The target is a ParB/RepB/Spo0J family partition protein from Bifidobacterium.

Target sequence: MSNYQSDQIKLINTSLIDPHPDNPRKQIGDVTDLAASIKANGLLSPLSVVPHGQRYRVIAGHRRLAACKQAGTGAVPCFVLDLDPLQQLEAMVTENCQREQLTTMEEADAIQG

Starting nanobody sequence: EVQLVESGGGLVQAGDSLRLSCTASGRTSSIIGTAWFRQAPGKEREFVSVISADGGYTDYADSVRGRFSISADSAKNTVYLQMNSLKPEDTAVYYCAVLLPDTYGPLDRPSTYAHWGQGTQVTVSS

Modelled complex:
């Protein structure tokens, strides 16, 4: 089994990346400030995705994916994970909990940038 | 570490074609993308083209779109830039650069790229 967190980063065409249909958090919110930051600075951390046929589904970074698409970013670095459906759900739940803890820091960074 | 060598530059006339090569050696398995930049005298390096390591994504600067084509031969650790319909304004030193997993940023910005070749001169006379 591969170490997806360090050895399996790929630069992936954003048009091949979809939001995960089972994402427990259904609302992404307004990503305009994040998209402006990504356009100016690029995506500073990879998305986490799983393969699905010829495409990919986001496990972590749904807001960043939406912001990349709004910014017109053509390709983004991604960790490519090998997860079964239960593992995918568990990973998305964990990411949403960590995301809520970091939201205040992101708002402060966006105001400064 | 990663080392890059460009080749294929030269003196040509407007309308001619050239093919540049960028061959990587060392820890090449960590490369996730390769780009070409160029620098004319007195100007900053400007983005020309980028390709993802698996070949699934390519992009070009507007000034070269439709004339230049980027491709890769992973068996040879080599990325190519096919330059057709060359113009005098394409005259520059051409550099290849690689994107590694732990350095990110806009793909058209030189600071995004970790390692650079020494460059190859392309001169297009009118």
């Amino acid at each position: 089994m591969s170490n997806y967190q360090s050895d399996q980063i790929k630069l992936i065409n954003t048009s091949l990346i979809d939001p995960h249909p089972d994402n427990p958090r259904k609302q992404i919110g307004d990503v305009t400030d994040l998209a402006a930051s990504i356009k100016a600075n690029g995506l500073l951390s990879p998305l986490s995705v799983v393969p699905h046929g010829q495409r990919y589904r986001v496990i972590a970074g749904h807001r960043r994916l939406a912001a990349c698409k709004q910014a017109g970013t053509g390709a983004v670095p991604c960790f490519v994970l090998d997860l079964d459906p239960l593992q995918q759900l568990e990973a998305m739940v964990t990411e949403n909990c960590q995301r809520e803890q970091l939201t205040t820091m992101e708002e402060a960074d966006a105001i400064q940038g | 570490e990663v080392q890059l060598v460009e080749s294929g530059g030269g003196l040509v006339q407007a309308g001619d074609s050239l093919r540049l090569s960028c061959t990587a050696s060392g820890r090449t398995s960590s490369i996730i993308g390769t780009a070409w930049f160029r620098q004319a005298p007195g100007k900053e390096r400007e983005f020309v083209s980028v390709i993802s390591a698996d070949g699934g994504y390519t992009d070009y600067a507007d000034s070269v779109r439709g004339r230049f084509s980027i491709s890769a031969d992973s068996a040879k650790n080599t990325v190519y830039l096919q330059m057709n319909s060359l113009k005098p304004e394409d005259t520059a030193v051409y550099y290849c650069a690689v994107l590694l997993p732990d350095t990110y940023g806009p793909l058209d910005r030189p600071s995004t790229y970790a390692h650079w070749g020494q460059g190859t001169q392309v001169t297009v006379s009118s």

All structures and binding effects here are predictions, not measurements, and may be mistaken.

What does Y57F/L99I do to the starting design, the current lead? The binder's Y57, in CDR2, rests on target N13, G74 and A75, while L99, in CDR3, touches target L11.

Result: The variant comes out far behind in the prediction and has no reliable bound pose. Losing the tyrosine hydroxyl or moving the branch point at 99 could disturb the fit, but the two effects cannot be separated.

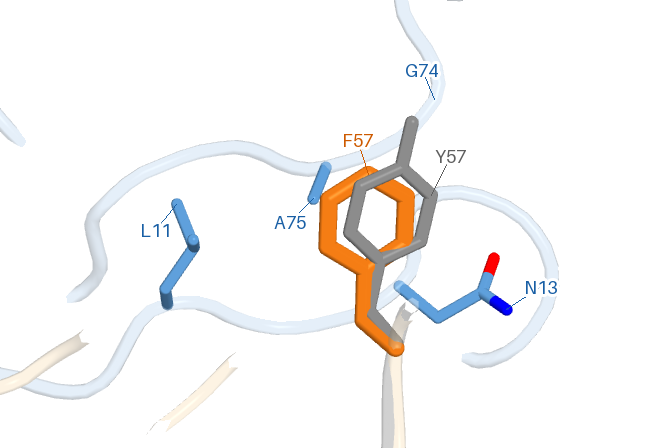
Y57F overlaid on the lead's pose near target N13, G74 and A75, with the old side chain gray, the new one orange and target residues blue. Only one of the repeated predictions is pictured each time, with dashes for its possible hydrogen bonds; a bond that most other predictions lack is treated as absent in the text.

How does P106N fare? This CDR3 proline lies against target N41 and G42, where a helix gives way to a loop.

Result: The edit is predicted to be strongly deleterious, leaving the binder's placement uncertain. Asparagine may give up the proline ring's packing and rigidity without enough in return.

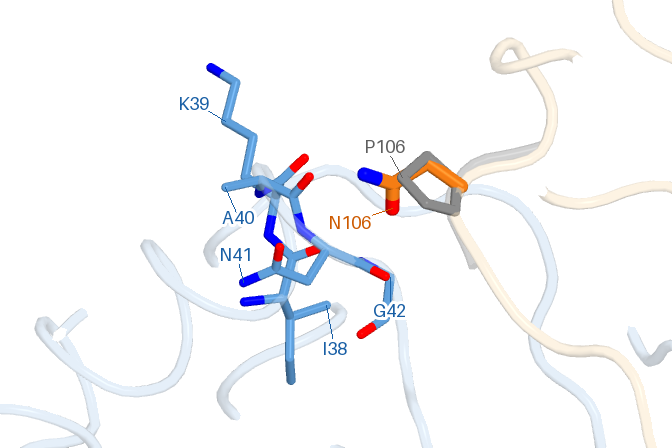
P106N overlaid on the lead's pose, beside target N41 and G42.

What happens with I32Y/S52Y? The binder's I32, in CDR1, contacts target I9, and S52, in CDR2, contacts L11 on the same target strand.

Result: The pair is predicted to be very harmful, and no dependable complex emerges. A tyrosine in place of the small serine might crowd the strand, though either edit could be responsible.

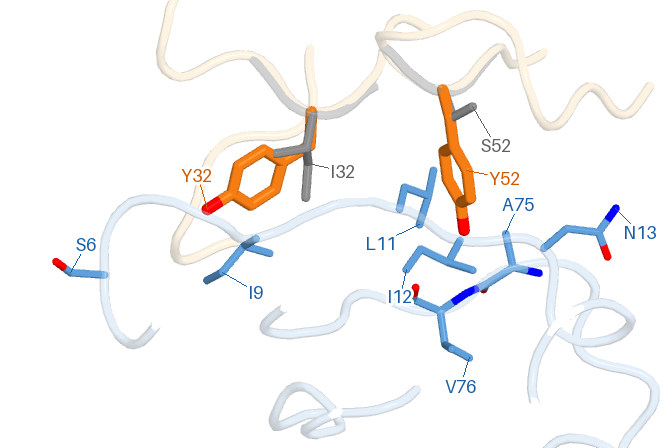
I32Y/S52Y superimposed on the lead's pose, near target I9 and L11.

How does S52M/Y57W compare? In the current lead, these CDR2 residues cover neighboring parts of the target, S52 meeting L11 and Y57 meeting N13, G74 and A75.

Result: It falls far behind in the prediction, with no trustworthy pose. Both side chains grow, so CDR2 may no longer fit closely against the target.

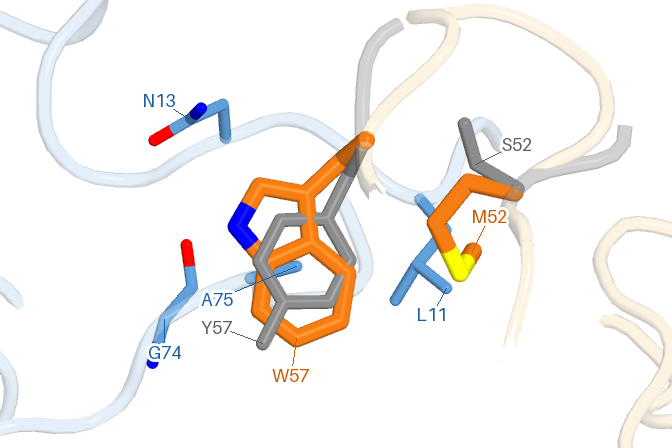
S52M/Y57W placed on the lead's pose, with target L11, N13, G74 and A75.

What is the effect of D54N/R109Y? D54, in CDR2, lies against target K10 and forms a salt bridge with it. R109, in CDR3, hydrogen-bonds to the backbone of target A40.

Result: The predicted effect is strongly deleterious, and the binding geometry is unresolved. Neutral asparagine cannot keep a salt bridge, and tyrosine may not reproduce arginine's hydrogen bond. Either loss could matter.

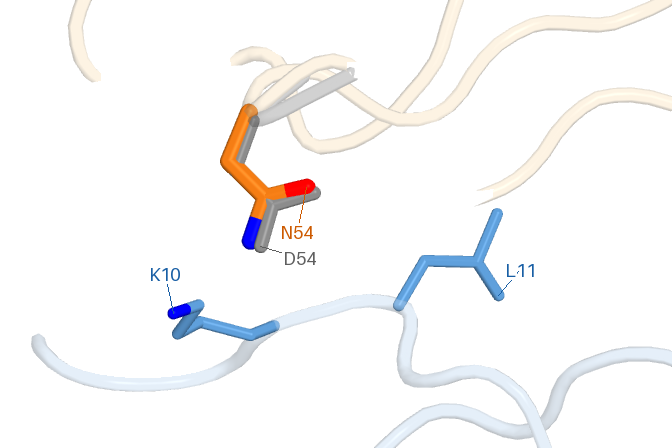
D54N overlaid on the lead's pose, beside target K10 and L11.

What follows from L107Y? The binder's L107, in CDR3, makes a hydrophobic contact with target L11.

Result: This single edit puts the variant far behind in the prediction, without a credible pose. A flat ring with a polar tip may suit the target's leucine less well than another branched aliphatic side chain does.

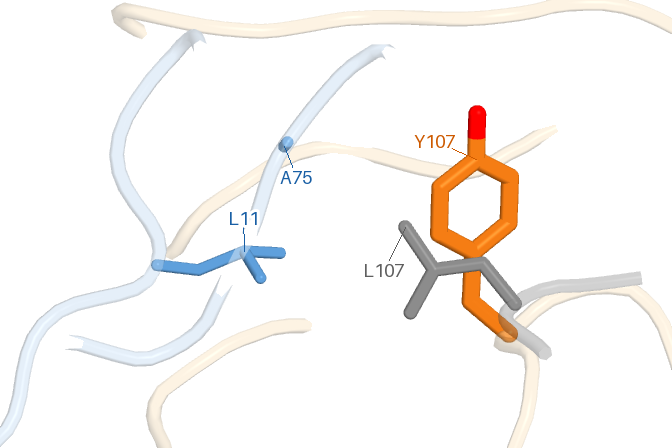
L107Y superimposed on the lead's pose, near target L11 and A75.

Where does D54Y/L107F land? Aromatic rings replace both the aspartate that pairs with target K10 and the leucine that touches target L11.

Result: Together they are predicted to be very harmful, and the binder cannot be placed reliably. The lost charge pair is a plausible cause, as is altered packing at target L11.

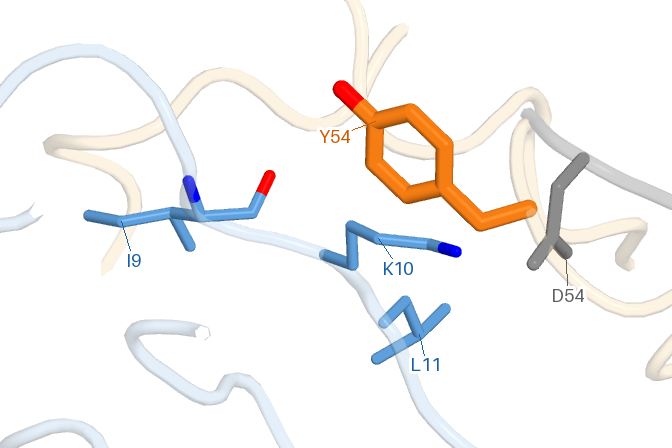
D54Y placed on the lead's pose, with target I9, K10 and L11.

What does I32N/Y104D change? The binder's I32 touches target I9, while Y104, in CDR3, sits against target L44, P46 and P77.

Result: The variant comes out far behind, with no settled pose in the prediction. All four of those target residues are nonpolar, so an amide and a carboxylate are probably poor partners: burying them sheds water without supplying good replacement hydrogen bonds.

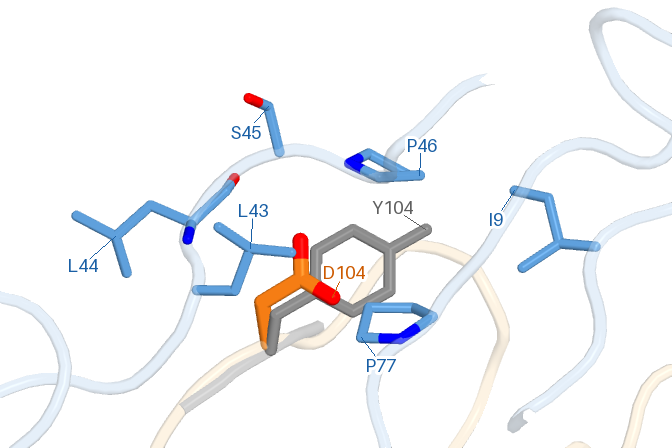
Y104D overlaid on the lead's pose, among target L44, P46 and P77.

How does CDR2 respond to D54A/Y57Q? D54 supplies the salt bridge to target K10, and Y57 covers target N13, G74 and A75.

Result: The combination is predicted to be strongly deleterious and yields no reliable pose. It removes a charge and a broad aromatic surface at once, and either may be needed to seat the loop.

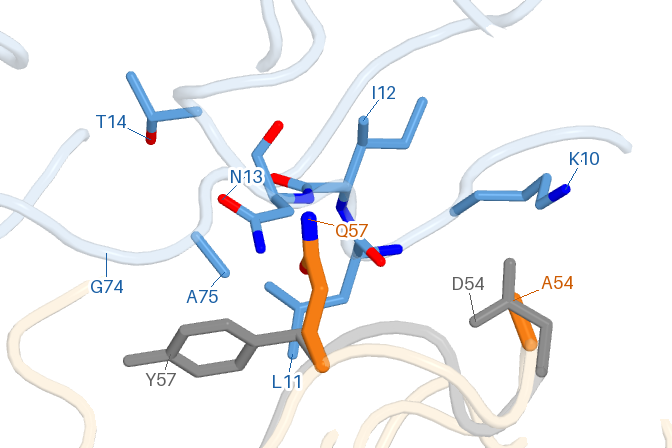
D54A/Y57Q superimposed on the lead's pose, near target K10, N13, G74 and A75.

What about Y104F/L107Y? Within CDR3, Y104 contacts target L44, P46 and P77, and L107 contacts target L11.

Result: The prediction puts this variant far behind, its placement uncertain, so the starting design remains the current lead. L107Y was very harmful alone and could account for the whole loss.

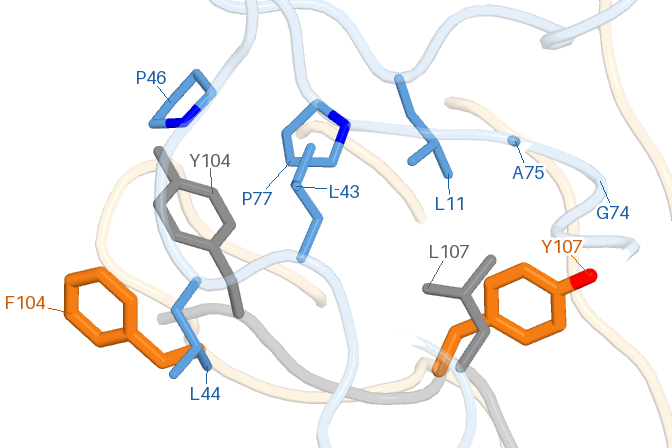
Y104F/L107Y placed on the lead's pose, with target L11, L44, P46 and P77.

How does Y104F/A114S fare? The ring that meets target L44, P46 and P77 loses its hydroxyl, while A114, also in CDR3, has no consistent target contact.

Result: The pair is predicted to be beneficial, and the variant becomes the current lead. F104 keeps the same three partners, and S114 makes no lasting contact. Phenylalanine may better match this nonpolar patch, but the unchanged contacts do not explain the gain, and a contribution from A114S remains possible.

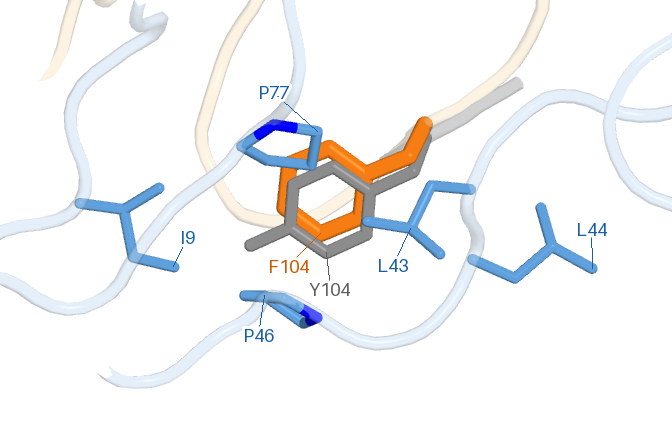
Y104F among target I9, L44, P46 and P77.

What does P106Y do to this lead? A large aromatic side chain replaces the proline resting on target N41 and G42.

Result: It is predicted to be very harmful, and no new contacts can be trusted. The bulky ring may be hard to accommodate at the end of the target helix.

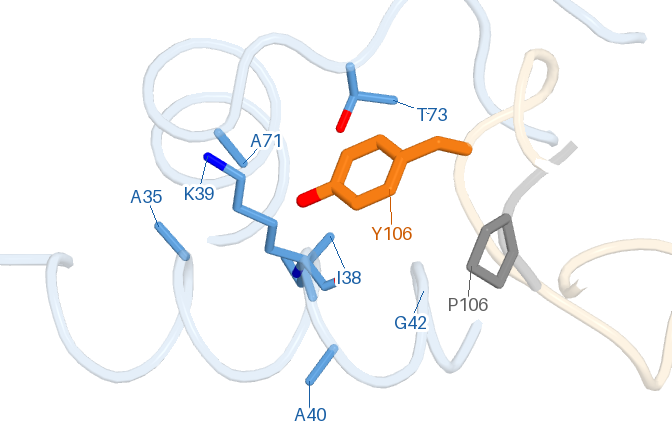
P106Y near target I38, K39, A40 and G42.

And P106T? Here the same proline, next to target N41 and G42, gives way to a small polar residue.

Result: The variant comes out far behind in the prediction, with no clear pose. Bulk therefore seems not to be the only issue at 106, and threonine's branching near the backbone may disfavor the loop's bound shape.

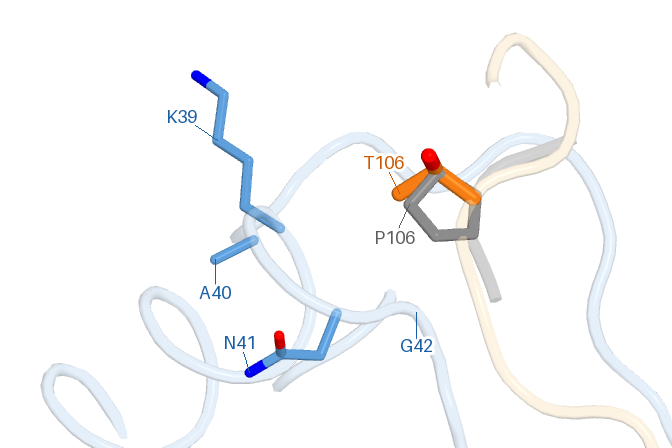
P106T overlaid on the lead's pose, beside target K39, A40, N41 and G42.

What is the effect of D54K? It reverses the charge of the CDR2 residue that pairs with target K10.

Result: The edit is predicted to be strongly deleterious, and no dependable pose remains. Attraction to target K10 probably turns into repulsion. This isolated edit agrees with the paired ones, since every variant lacking D54 has fallen far behind.

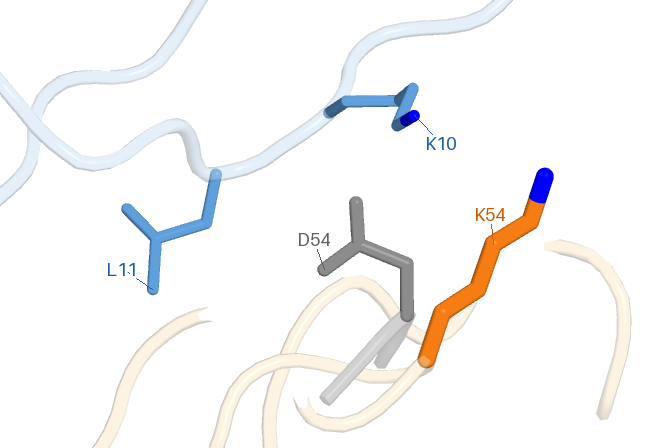
D54K superimposed on the lead's pose, beside target K10 and L11.

What happens with P106K? A long, flexible, positively charged side chain replaces the proline contacting target N41 and G42.

Result: This variant comes out ahead in the prediction and becomes the current lead. K106 hydrogen-bonds to the backbone of target K39, lies against A40 and N41, and forms a main-chain hydrogen bond with the backbone of N41. Lysine's reach and charge probably suit the exposed carbonyls at the helix end. Gaining the backbone NH that proline lacks seems insufficient by itself, because asparagine, tyrosine and threonine have one too.

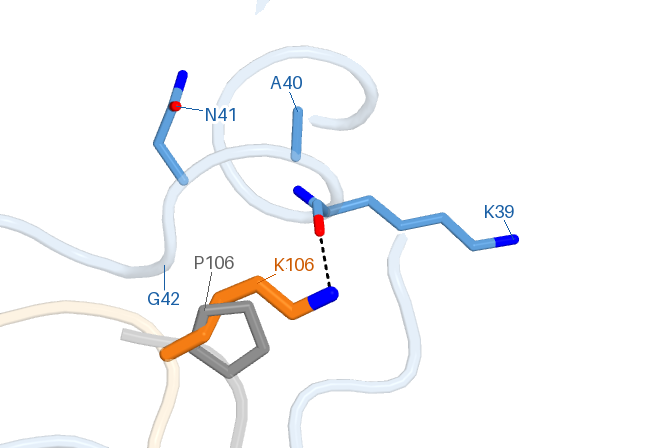
P106K beside target K39, A40, N41 and G42.

How does L107W compare? The CDR3 leucine that touches target L11 becomes the largest aromatic residue.

Result: It is predicted to be harmful and is not kept. W107 still meets target L11 and also reaches A75, so the contacts alone do not explain the loss. Shape may matter more here than the amount of surface covered.

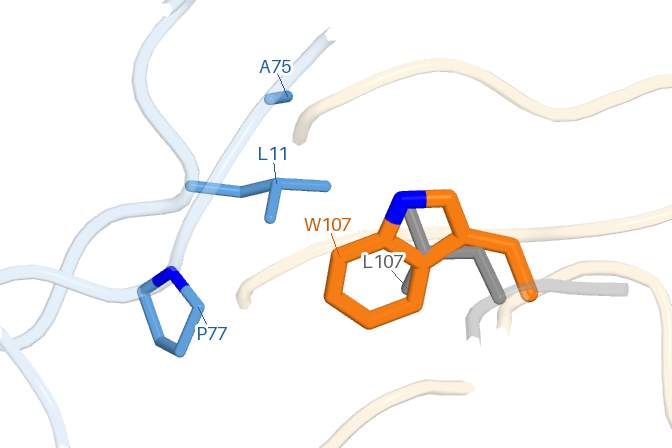
L107W near target L11, A75 and P77.

Where does I32F/G56S land? In CDR1, I32 rests on target I9, and in CDR2, G56 only grazes target N13.

Result: The edits are predicted to be helpful, and both join the current lead. F32 spans target I9, K10, L11 and P77, whereas S56 just brushes target L11. The binder's D54 loses its packing against target K10 but keeps the salt bridge. The phenyl ring's wider coverage of the strands is a likely source of the gain, although neither edit is tested alone.

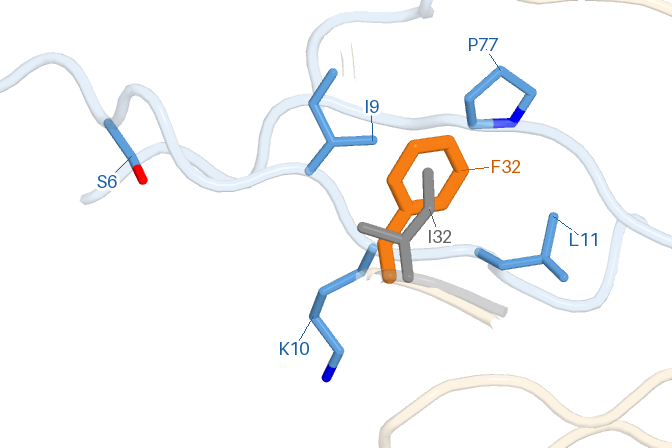
I32F with target I9, K10, L11 and P77.

What follows from G105F/R109I in CDR3? G105 lightly touches the target stretch from N41 to L44, and R109 hydrogen-bonds to the backbone of target A40.

Result: The variant drops far behind in the prediction and has no reliable pose. There may be no room for a ring where glycine sits, and isoleucine's side chain cannot make arginine's hydrogen bond. Either could explain the drop.

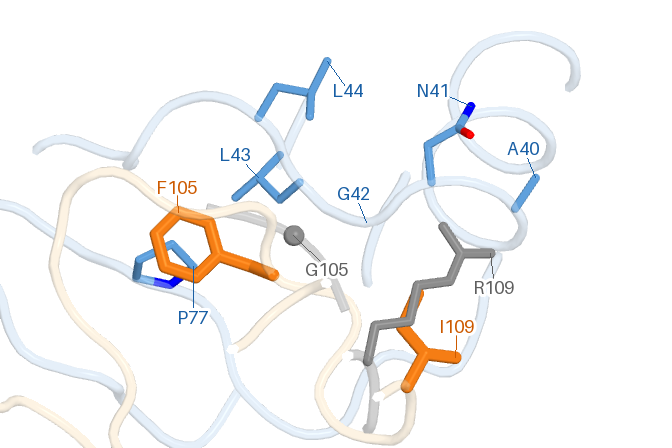
G105F/R109I near target A40, N41, G42, L43 and L44.

What does S29W/K106N do? S29, in CDR1, skims target Q8, while K106 hydrogen-bonds to the target backbone at K39 and N41 and leans on N41.

Result: The pair is predicted to be strongly deleterious, so the current lead stands. W29 finds no steady partner. N106 hydrogen-bonds to the backbone of target K39, A40 and G42, but the N41 contacts disappear. Their loss, or that of lysine's charge, may outweigh the new bonds. This fits the earlier P106N outcome, though S29W could contribute.

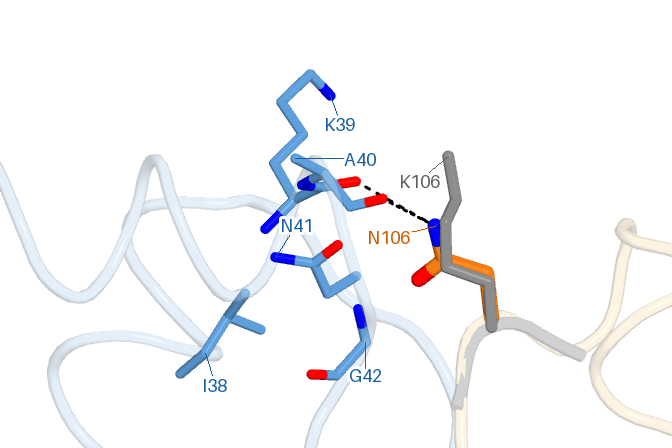
K106N beside target K39, A40, N41 and G42.

The best design overall carries I32F/G56S/Y104F/P106K/A114S. It comes out far ahead of the start in the prediction, with a confidently modelled interface.

Final sequence: EVQLVESGGGLVQAGDSLRLSCTASGRTSSIFGTAWFRQAPGKEREFVSVISADGSYTDYADSVRGRFSISADSAKNTVYLQMNSLKPEDTAVYYCAVLLPDTFGKLDRPSTYSHWGQGTQVTVSS

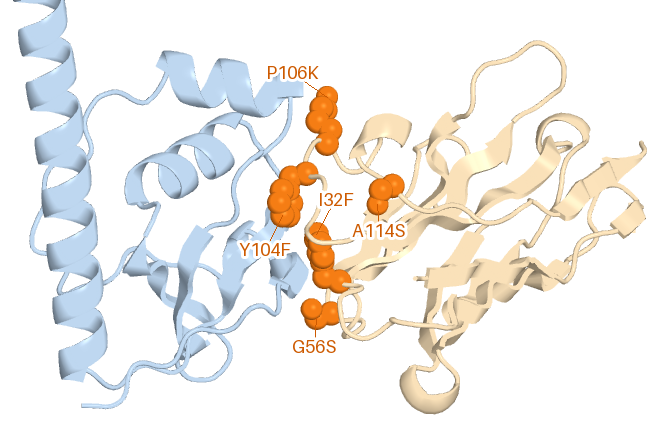
The whole final complex, with the target pale blue, the binder pale orange and side chains that differ from the start as orange spheres.

Against this target, the predictions favor nonpolar rings at binder positions 32 and 104. F32 covers target I9, K10, L11 and P77, and F104 covers target I9, L44, P46 and P77, though each arrived with a second edit. Around them, the binder's S52 and L107 meet target L11, P101 meets target I9, and Y57 lies over target N13, G74 and A75.

The favored polar anchors are an aspartate at 54 for target K10 and long, basic side chains at the helix end, where K106 bonds to the backbone of target K39 and N41, and R109 to that of A40.

The clearest things to avoid are a positive charge at 54, aromatic rings at 107, and asparagine, threonine or tyrosine at 106. Paired edits warn more tentatively against bulk at 52 or 105, small polar residues at 32 or 104, a neutral residue at 54, and replacing Y57 or R109.